A binder for this site on the spermine/spermidine acetyltransferase of Microbulbifer had to grip a surface built mostly from loops, where hydrophobic side chains lie among polar groups and stretches of backbone. Covering the hydrophobic parts is favorable, but any polar group buried along with them loses its water and needs a new partner.

Target sequence: MIKVERFSNLYSAEVLQISLPPDQLRYVCTPKSFMADHCETTHLYLIKSEGVVIGYFKADLAYFKSYSFCPEDGLGMRAFAIDKSCQGRGLGVLSVQSIVEYLTQEYRYHSSVYLTVNCNNLKAIRCYKKCGFLDTGDLYFGGAAGPQHVMRISLQ

Starting minibinder, 63 residues: MEIEISPAKRDPETDKLYVVFNDGSWAVVEFPGGKPVITIFPSDEAYLEEMRELVKRLLRELQ

Predicted structure:
Amino acid sequence: MIKVERFSNLYSAEVLQISLPPDQLRYVCTPKSFMADHCETTHLYLIKSEGVVIGYFKADLAYFKSYSFCPEDGLGMRAFAIDKSCQGRGLGVLSVQSIVEYLTQEYRYHSSVYLTVNCNNLKAIRCYKKCGFLDTGDLYFGGAAGPQHVMRISLQ
Amino acid sequence: MEIEISPAKRDPETDKLYVVFNDGSWAVVEFPGGKPVITIFPSDEAYLEEMRELVKRLLRELQ
Repeated sequence: MIKVERFSNLYSAEVLQISLPPDQLRYVCTPKSFMADHCETTHLYLIKSEGVVIGYFKADLAYFKSYSFCPEDGLGMRAFAIDKSCQGRGLGVLSVQSIVEYLTQEYRYHSSVYLTVNCNNLKAIRCYKKCGFLDTGDLYFGGAAGPQHVMRISLQ
Repeated sequence: MEIEISPAKRDPETDKLYVVFNDGSWAVVEFPGGKPVITIFPSDEAYLEEMRELVKRLLRELQ
């Protein structure tokens, strides 16, 4: 059973134990960088499987201020990462499903979630599509690892 | 798997054209001196020539 829970400093040691595959480091935020984000409009979340922290993500309420493709009532999903030992077991799909469900209930003033994903990250793209995200057809060029697809899903 | 090319998208900050392929490959087209220079970033080099031809065709259709 996957659960989404707000990050607090009580979980700092568990977050620091998250290991990411080396080839994913260019795509994802490290545990230290994740926890260092002190922006009030960015909400930090844990992903737990059977009570164990397996990953994290950010919900960005000010995403539209930095990303022109995102409408004012769009929520940004950033820094999604799953521990390398937990990858390849369907937990990514279950995690994203739980995230969307949680964000639907928790952020009632936002009508959609937006994210970007590198075009060569086929595994993540397939995961998001399986969870109901749609490719908007837009590209984002601001990342260092090549063009990214802009994807979205409606909340509710 | 049949390789498919996206419509070209221009980055307004750099004026480079980008295309994406359905296998996660992508290409950048720059125009130094007004002439196209195609750089392909293939996921599988076996498709490199096919990707190059697809980009060349796309560029001809844009003129």

Every structure and binding outcome described here was computed, and none was measured.

The starting binder met the target with three strands. On the first, Lys9 lay against target Leu139 and Asp11 against target Phe141. On the second, Tyr18 covered target Phe141 and Pro147, and Val20 met target Cys119 and Leu139. On the third, Trp26 rested on target Cys119, Gly146 and Pro147. Each variant carried mutations in the binder and was compared with the template, the best design up to that point.

With Asp23→Asn in place, the binder was predicted to hold the target about as well as before. This loop residue only grazed target Leu122, whether as an acid or an amide, so its negative charge seemed to matter little. The starting design remained the template.

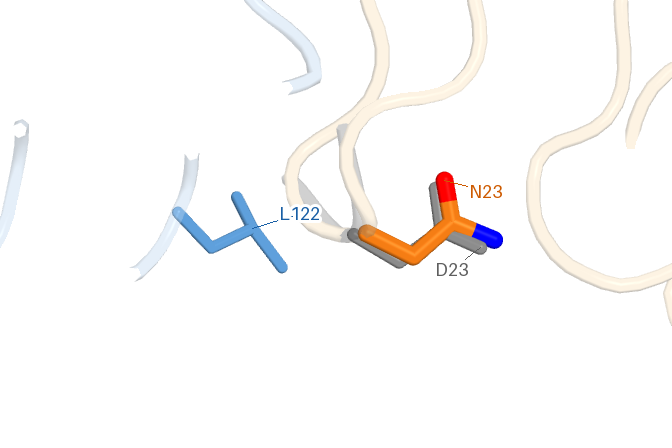
Asp23→Asn is shown beside target Leu122, with the old side chain gray, the new one orange and the target blue. The close-ups each come from a single predicted structure, whose polar contacts are dashed; only those that persist from model to model count as bonds in the text.

The modelled interaction of the Arg10→Glu/Gly24→Gln variant lost much of the template's strength. Arg10, on the first strand, had brushed target Phe141, and Gly24, on the third, had lightly touched target Cys119, Asn120 and Leu122. The variant could not be placed reliably on the target, so neither the charge reversal nor the added bulk could be singled out.

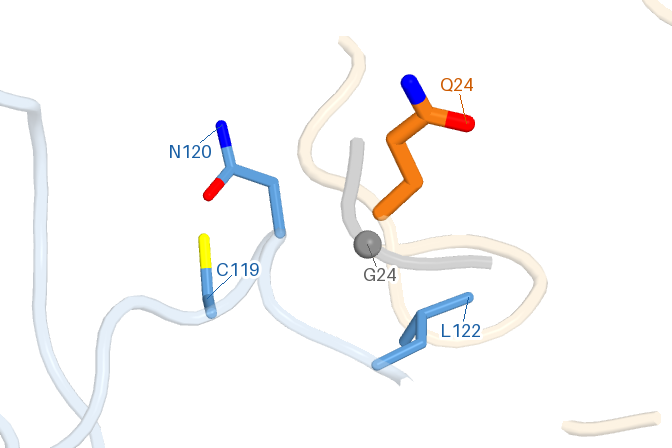
Gly24→Gln is shown near target Cys119, Asn120 and Leu122, with the variant laid onto the template's pose.

In silico, Asp11→Lys/Tyr18→Trp lowered affinity sharply. Both original residues had lain against target Phe141, with Tyr18 also reaching target Pro147. Reversing a charge and enlarging a ring at the same patch may have spoiled the fit, but no trustworthy bound arrangement emerged to show how.

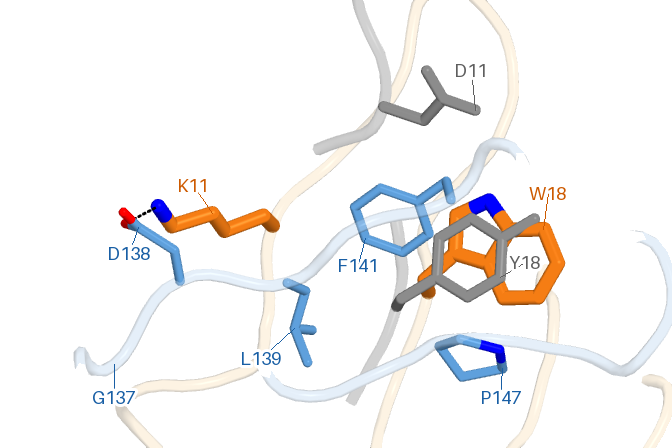
Asp11→Lys/Tyr18→Trp is shown with target Gly137, Asp138, Leu139, Phe141 and Pro147.

The predicted affinity conferred by Pro7→Lys far exceeded that of the template. Proline, on the first strand, had made no lasting contact with the target. Lysine formed a salt bridge with target Asp135, hydrogen-bonded to target His149 and to the backbone of target Asp138, and lay along target Gly137, Leu139 and His149. Lysine suits such a mixed surface because its methylene chain can cover nonpolar atoms while its ammonium tip satisfies polar ones. Removing proline, which lacks a backbone NH, may also have helped the strand. This variant became the template.

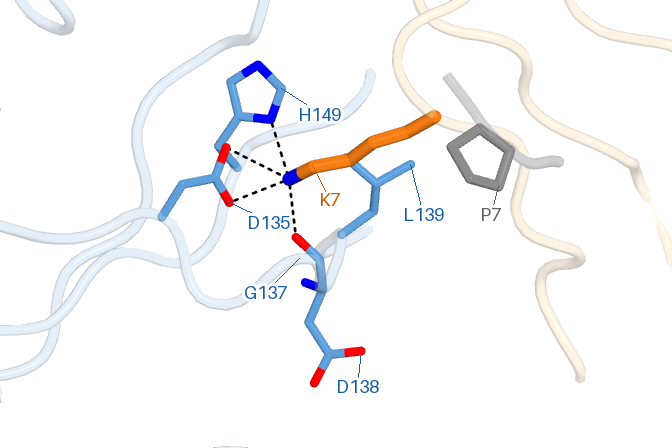
Pro7→Lys is shown among target Asp135, Gly137, Asp138, Leu139 and His149.

With Arg10→Phe/Asp11→Leu, the binder was expected to bind less well. Phe10 gave up arginine's faint touch on target Phe141, while Leu11 sat against that ring as aspartate had. Elsewhere, binder Lys9 left target Leu139 and binder Tyr18 left target Pro147. The added hydrophobicity thus found no new partner and apparently unsettled existing ones.

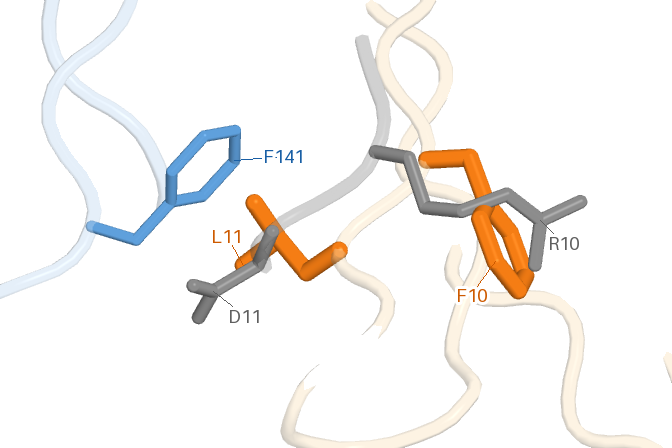
Arg10→Phe/Asp11→Leu is shown beside target Phe141.

The computed interaction of the Gly24→Leu variant was far weaker than the template's. Where glycine had only skimmed the surface, leucine pressed against target Leu122 and Ile125, and contacts shifted across the site. Binder Val20 traded target Cys119 for His149, binder Trp26 traded target Gly146 for Cys119 and a hydrogen bond to Asn120, and binder Lys7 no longer packed against target His149. The new side chain probably gained its contacts by displacing the binder from a better seat.

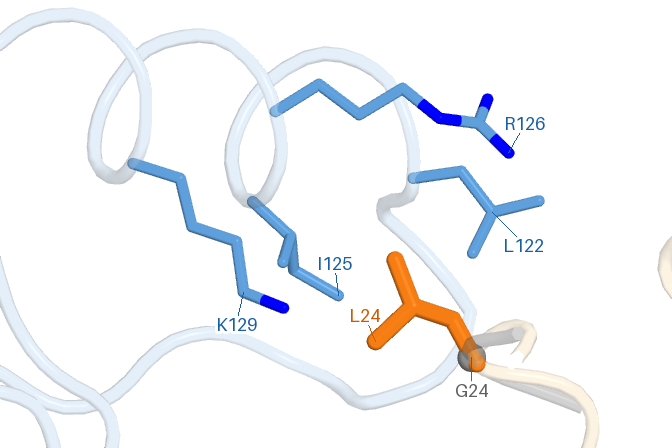
Gly24→Leu is shown with target Leu122, Ile125, Arg126 and Lys129, with the old binder laid onto the new pose.

In silico, Ser6→Ile/Phe41→His raised affinity. Ser6, on the first strand, had no persistent target contact, and isoleucine just reached target His149. Position 41, on the fourth strand, made no stable contact in either form. A β-branched residue might have steadied the strand beside Lys7, but the contacts explained little, and the gain could not be assigned to either mutation. Both were carried into the new template.

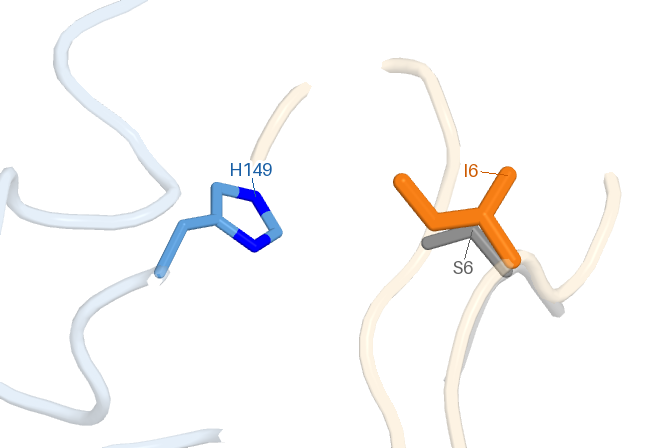
Ser6→Ile is shown beside target His149.

The affinity computed for Lys7→Leu/Asp11→Gln trailed far behind the template's. Leu7 still covered target Gly137 and Leu139, but lost the salt bridge to Asp135, the hydrogen bond to the Asp138 backbone and its hold on His149. Gln11 stayed against target Phe141, joined there by binder Pro12. Loss of the lysine's polar network was the likeliest explanation, although the second mutation may have contributed.

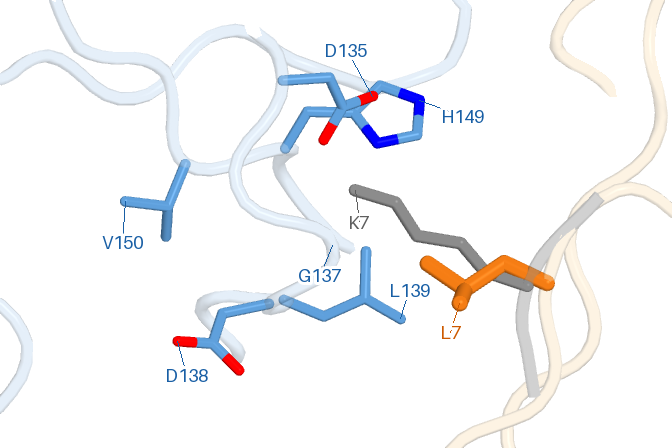
Lys7→Leu is shown among target Asp135, Gly137, Asp138, Leu139, His149 and Val150.

With Tyr18→Asp/Gly24→Pro in place, predicted binding was much poorer. Asp18 still met target Phe141 and Pro147, but offered these nonpolar rings a carboxylate in place of an aromatic face. Pro24 pressed on target Asn120 and Leu122, and would also have restricted the backbone. Either change could have been costly. Binder Lys9 gained a salt bridge to target Asp138 and contact with Phe141, and binder Val20 reached target Pro147, without making up the loss.

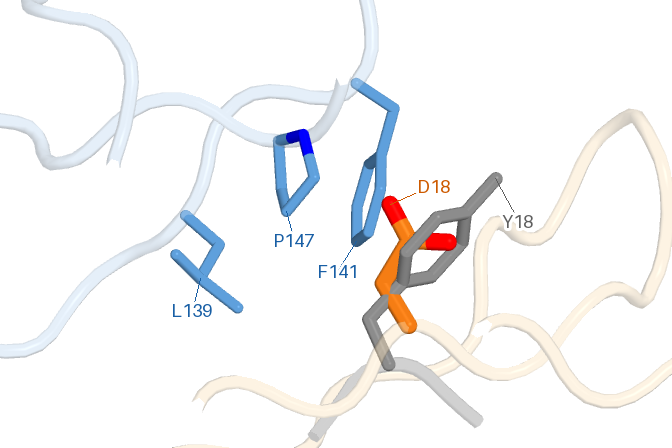
Tyr18→Asp is shown with target Leu139, Phe141 and Pro147.

The modelled interaction of the Trp26→Tyr/Leu48→Val variant kept roughly the strength of the template. Tyrosine lay over target Gly146 and Pro147 just as tryptophan had, suggesting that a smaller aromatic ring sufficed to cover this stretch of loop. Position 48, in the binder's helix, had no regular target contact before or after. Neither mutation was retained.

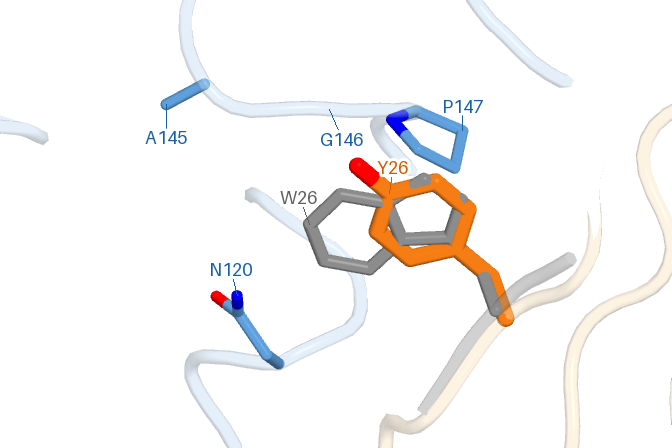
Trp26→Tyr is shown with target Asn120, Ala145, Gly146 and Pro147.

In silico, Arg10→Met left affinity essentially unaltered. Methionine, like arginine, made only glancing contact with target Phe141. The positive charge at this position appeared dispensable, and the template stayed as it was.

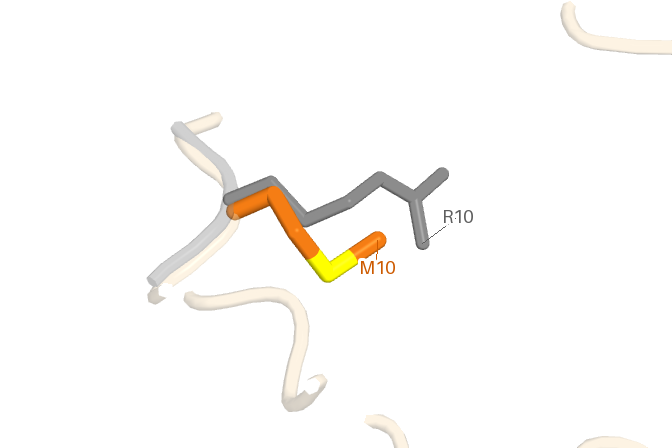
Arg10→Met is shown with no target residue near enough to be drawn.

The predicted affinity conferred by Lys9→Ile/Tyr18→His about equalled that of the template. Ile9 kept lysine's contact with target Leu139 and added target Asp138 and Phe141, while the smaller ring of His18 held target Phe141 but no longer reached Pro147. A gain may have offset a loss, or both changes may have been neutral. The pair was not carried forward.

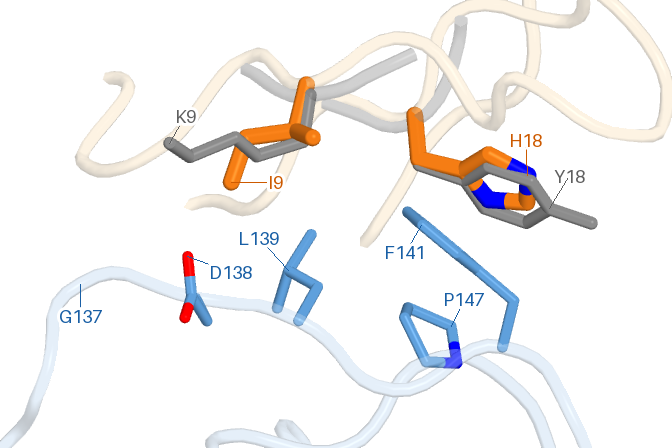
Lys9→Ile/Tyr18→His is shown with target Gly137, Asp138, Leu139, Phe141 and Pro147.

With Gly24→Ser, the binder was expected to bind far less well. In place of glycine's light touch, serine hydrogen-bonded to the backbone of target Cys119 and lay against target Asn120. Binder Lys9 also reached target Phe141, and binder Val20 reached target Pro147. These added contacts did not explain the loss. Since small, polar serine fared badly just as leucine had, the position probably required either the close approach or the backbone angles that glycine allows.

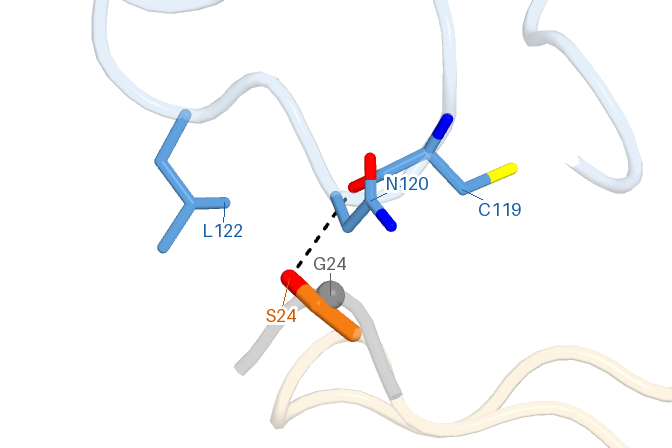
Gly24→Ser is shown with target Cys119, Asn120 and Leu122.

The computed interaction of the Asp23→Pro variant lost strength against the template. Proline grazed target Leu122 as aspartate had, while binder Val20 picked up target Pro147 and binder Trp26 picked up target Cys119. Because asparagine had been tolerated here, the cost more likely came from constraining the loop next to Gly24 than from removing the charge.

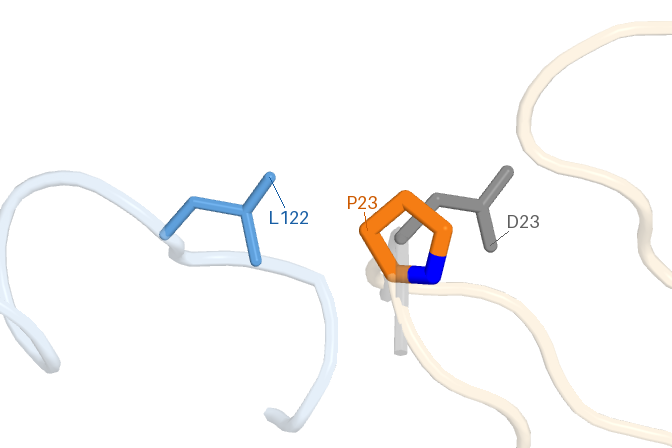
Asp23→Pro is shown beside target Leu122.

In silico, Gly24→Pro/Trp26→Tyr lowered affinity greatly. Tyr26 preserved the contacts with target Gly146 and Pro147, and Pro24 again bore on target Asn120 and Leu122, which glycine had scarcely touched. Tyr26 had already appeared in a neutral variant, so suspicion fell on the proline, although it was not tested alone.

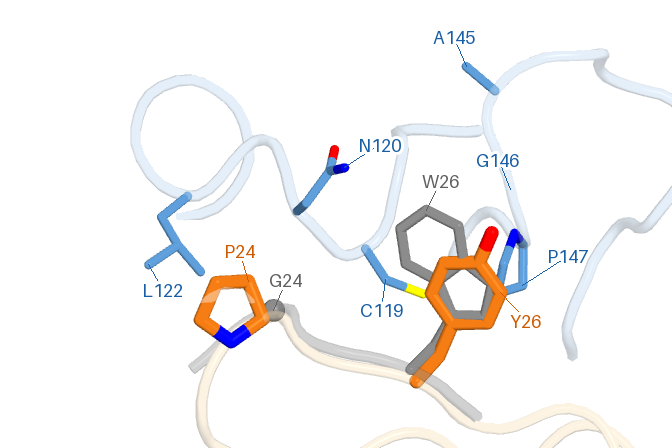
Gly24→Pro/Trp26→Tyr is shown with target Cys119, Asn120, Leu122, Ala145, Gly146 and Pro147.

The affinity predicted for Pro32→Ile was about level with the template's. Neither residue at this loop position engaged the target in a sustained way, consistent with a site outside the interface. The mutation was not kept.

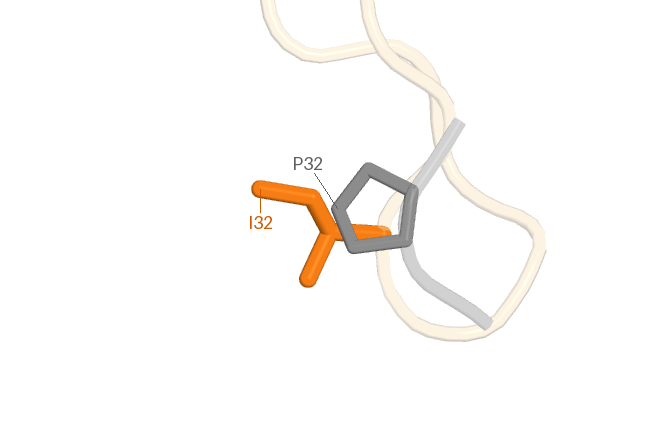
Pro32→Ile is shown with no target residue close enough to appear.

With Gly24→Arg in place, modelled binding was far worse. Arginine turned glycine's slight contacts with target Asn120 and Leu122 into firm packing. Binder Lys9 gained a salt bridge to target Asp138 and contact with Phe141, and binder Val20 met target Pro147. A longer set of contacts again accompanied a poorer prediction. Hydrophobic, small polar and charged side chains had each failed alone at position 24, pointing to a requirement of space or backbone shape.

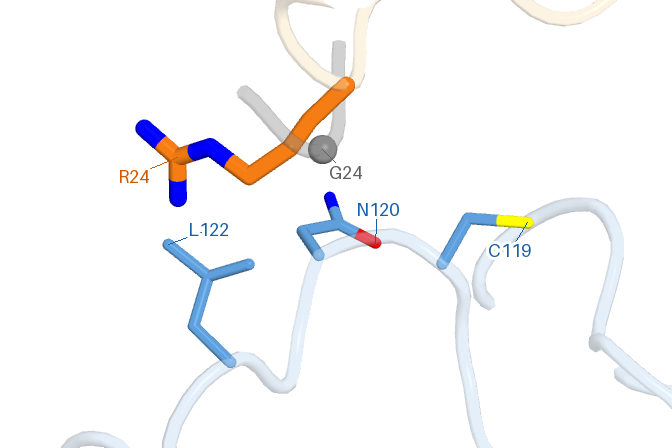
Gly24→Arg is shown with target Cys119, Asn120 and Leu122.

The predicted interaction of the Asp11→Phe/Asp23→Ile variant fell far short of the template's. Phe11 lay against target Phe141 and Ile23 skimmed target Leu122, much as the aspartates had. Binder Tyr18 lost target Pro147, while binder Val20 gained it and binder Lys9 formed a salt bridge with target Asp138. Tyr18 had slipped in the same way in the variant carrying Leu11, so a hydrophobic residue at position 11 may have disturbed it. A β-branched residue could equally have strained the loop at position 23.

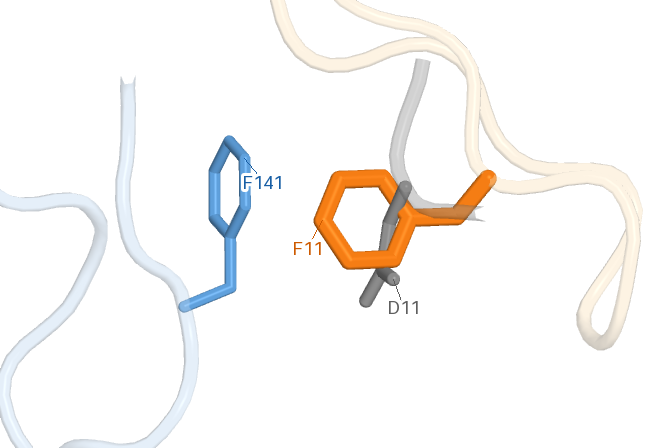
Asp11→Phe is shown beside target Phe141.

The best design overall carried Ser6→Ile/Pro7→Lys/Phe41→His. It was predicted to bind far better than the starting design, and its interface was modelled with confidence.

Final sequence: MEIEIIKAKRDPETDKLYVVFNDGSWAVVEFPGGKPVITIHPSDEAYLEEMRELVKRLLRELQ

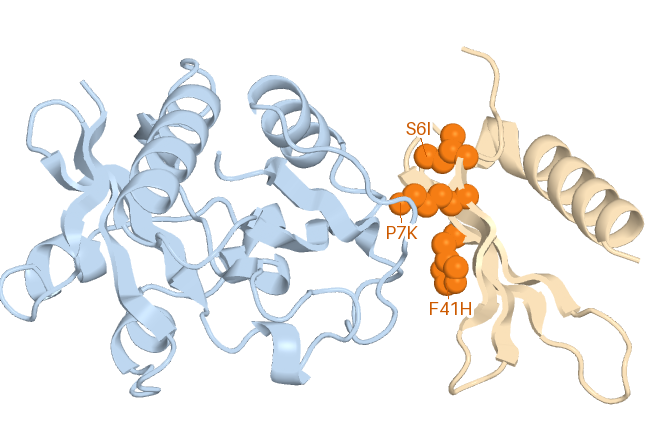
The final complex is shown with the target pale blue, the binder pale orange and the side chains of Ser6→Ile/Pro7→Lys/Phe41→His as orange spheres.

Above all, the predictions favored lysine at binder position 7, long enough to lie across target Gly137 and Leu139 and able to bond with target Asp135, His149 and the Asp138 backbone. Packing supplied the rest of the interface: Lys9 on target Leu139, Asp11 on target Phe141, Tyr18 on target Phe141 and Pro147, the compact hydrophobic Val20 on target Cys119 and Leu139, and Trp26 on target Gly146 and Pro147. Rings appeared to suit positions 18 and 26, where histidine and tyrosine, respectively, were tolerated in paired mutations, as was aliphatic isoleucine at position 9. Ile6 and His41 were favored as a pair, whereas Met10, Asn23 and Ile32 made little difference.

The predictions also favored keeping glycine at position 24 and avoiding proline at position 23. Asp11 was safest left alone, since every variant that replaced it fared worse, though always with a second mutation present. Added hydrophobicity and extra contacts did not by themselves improve predicted binding, least of all when they came from a side chain at position 24, facing target Cys119, Asn120 and Leu122.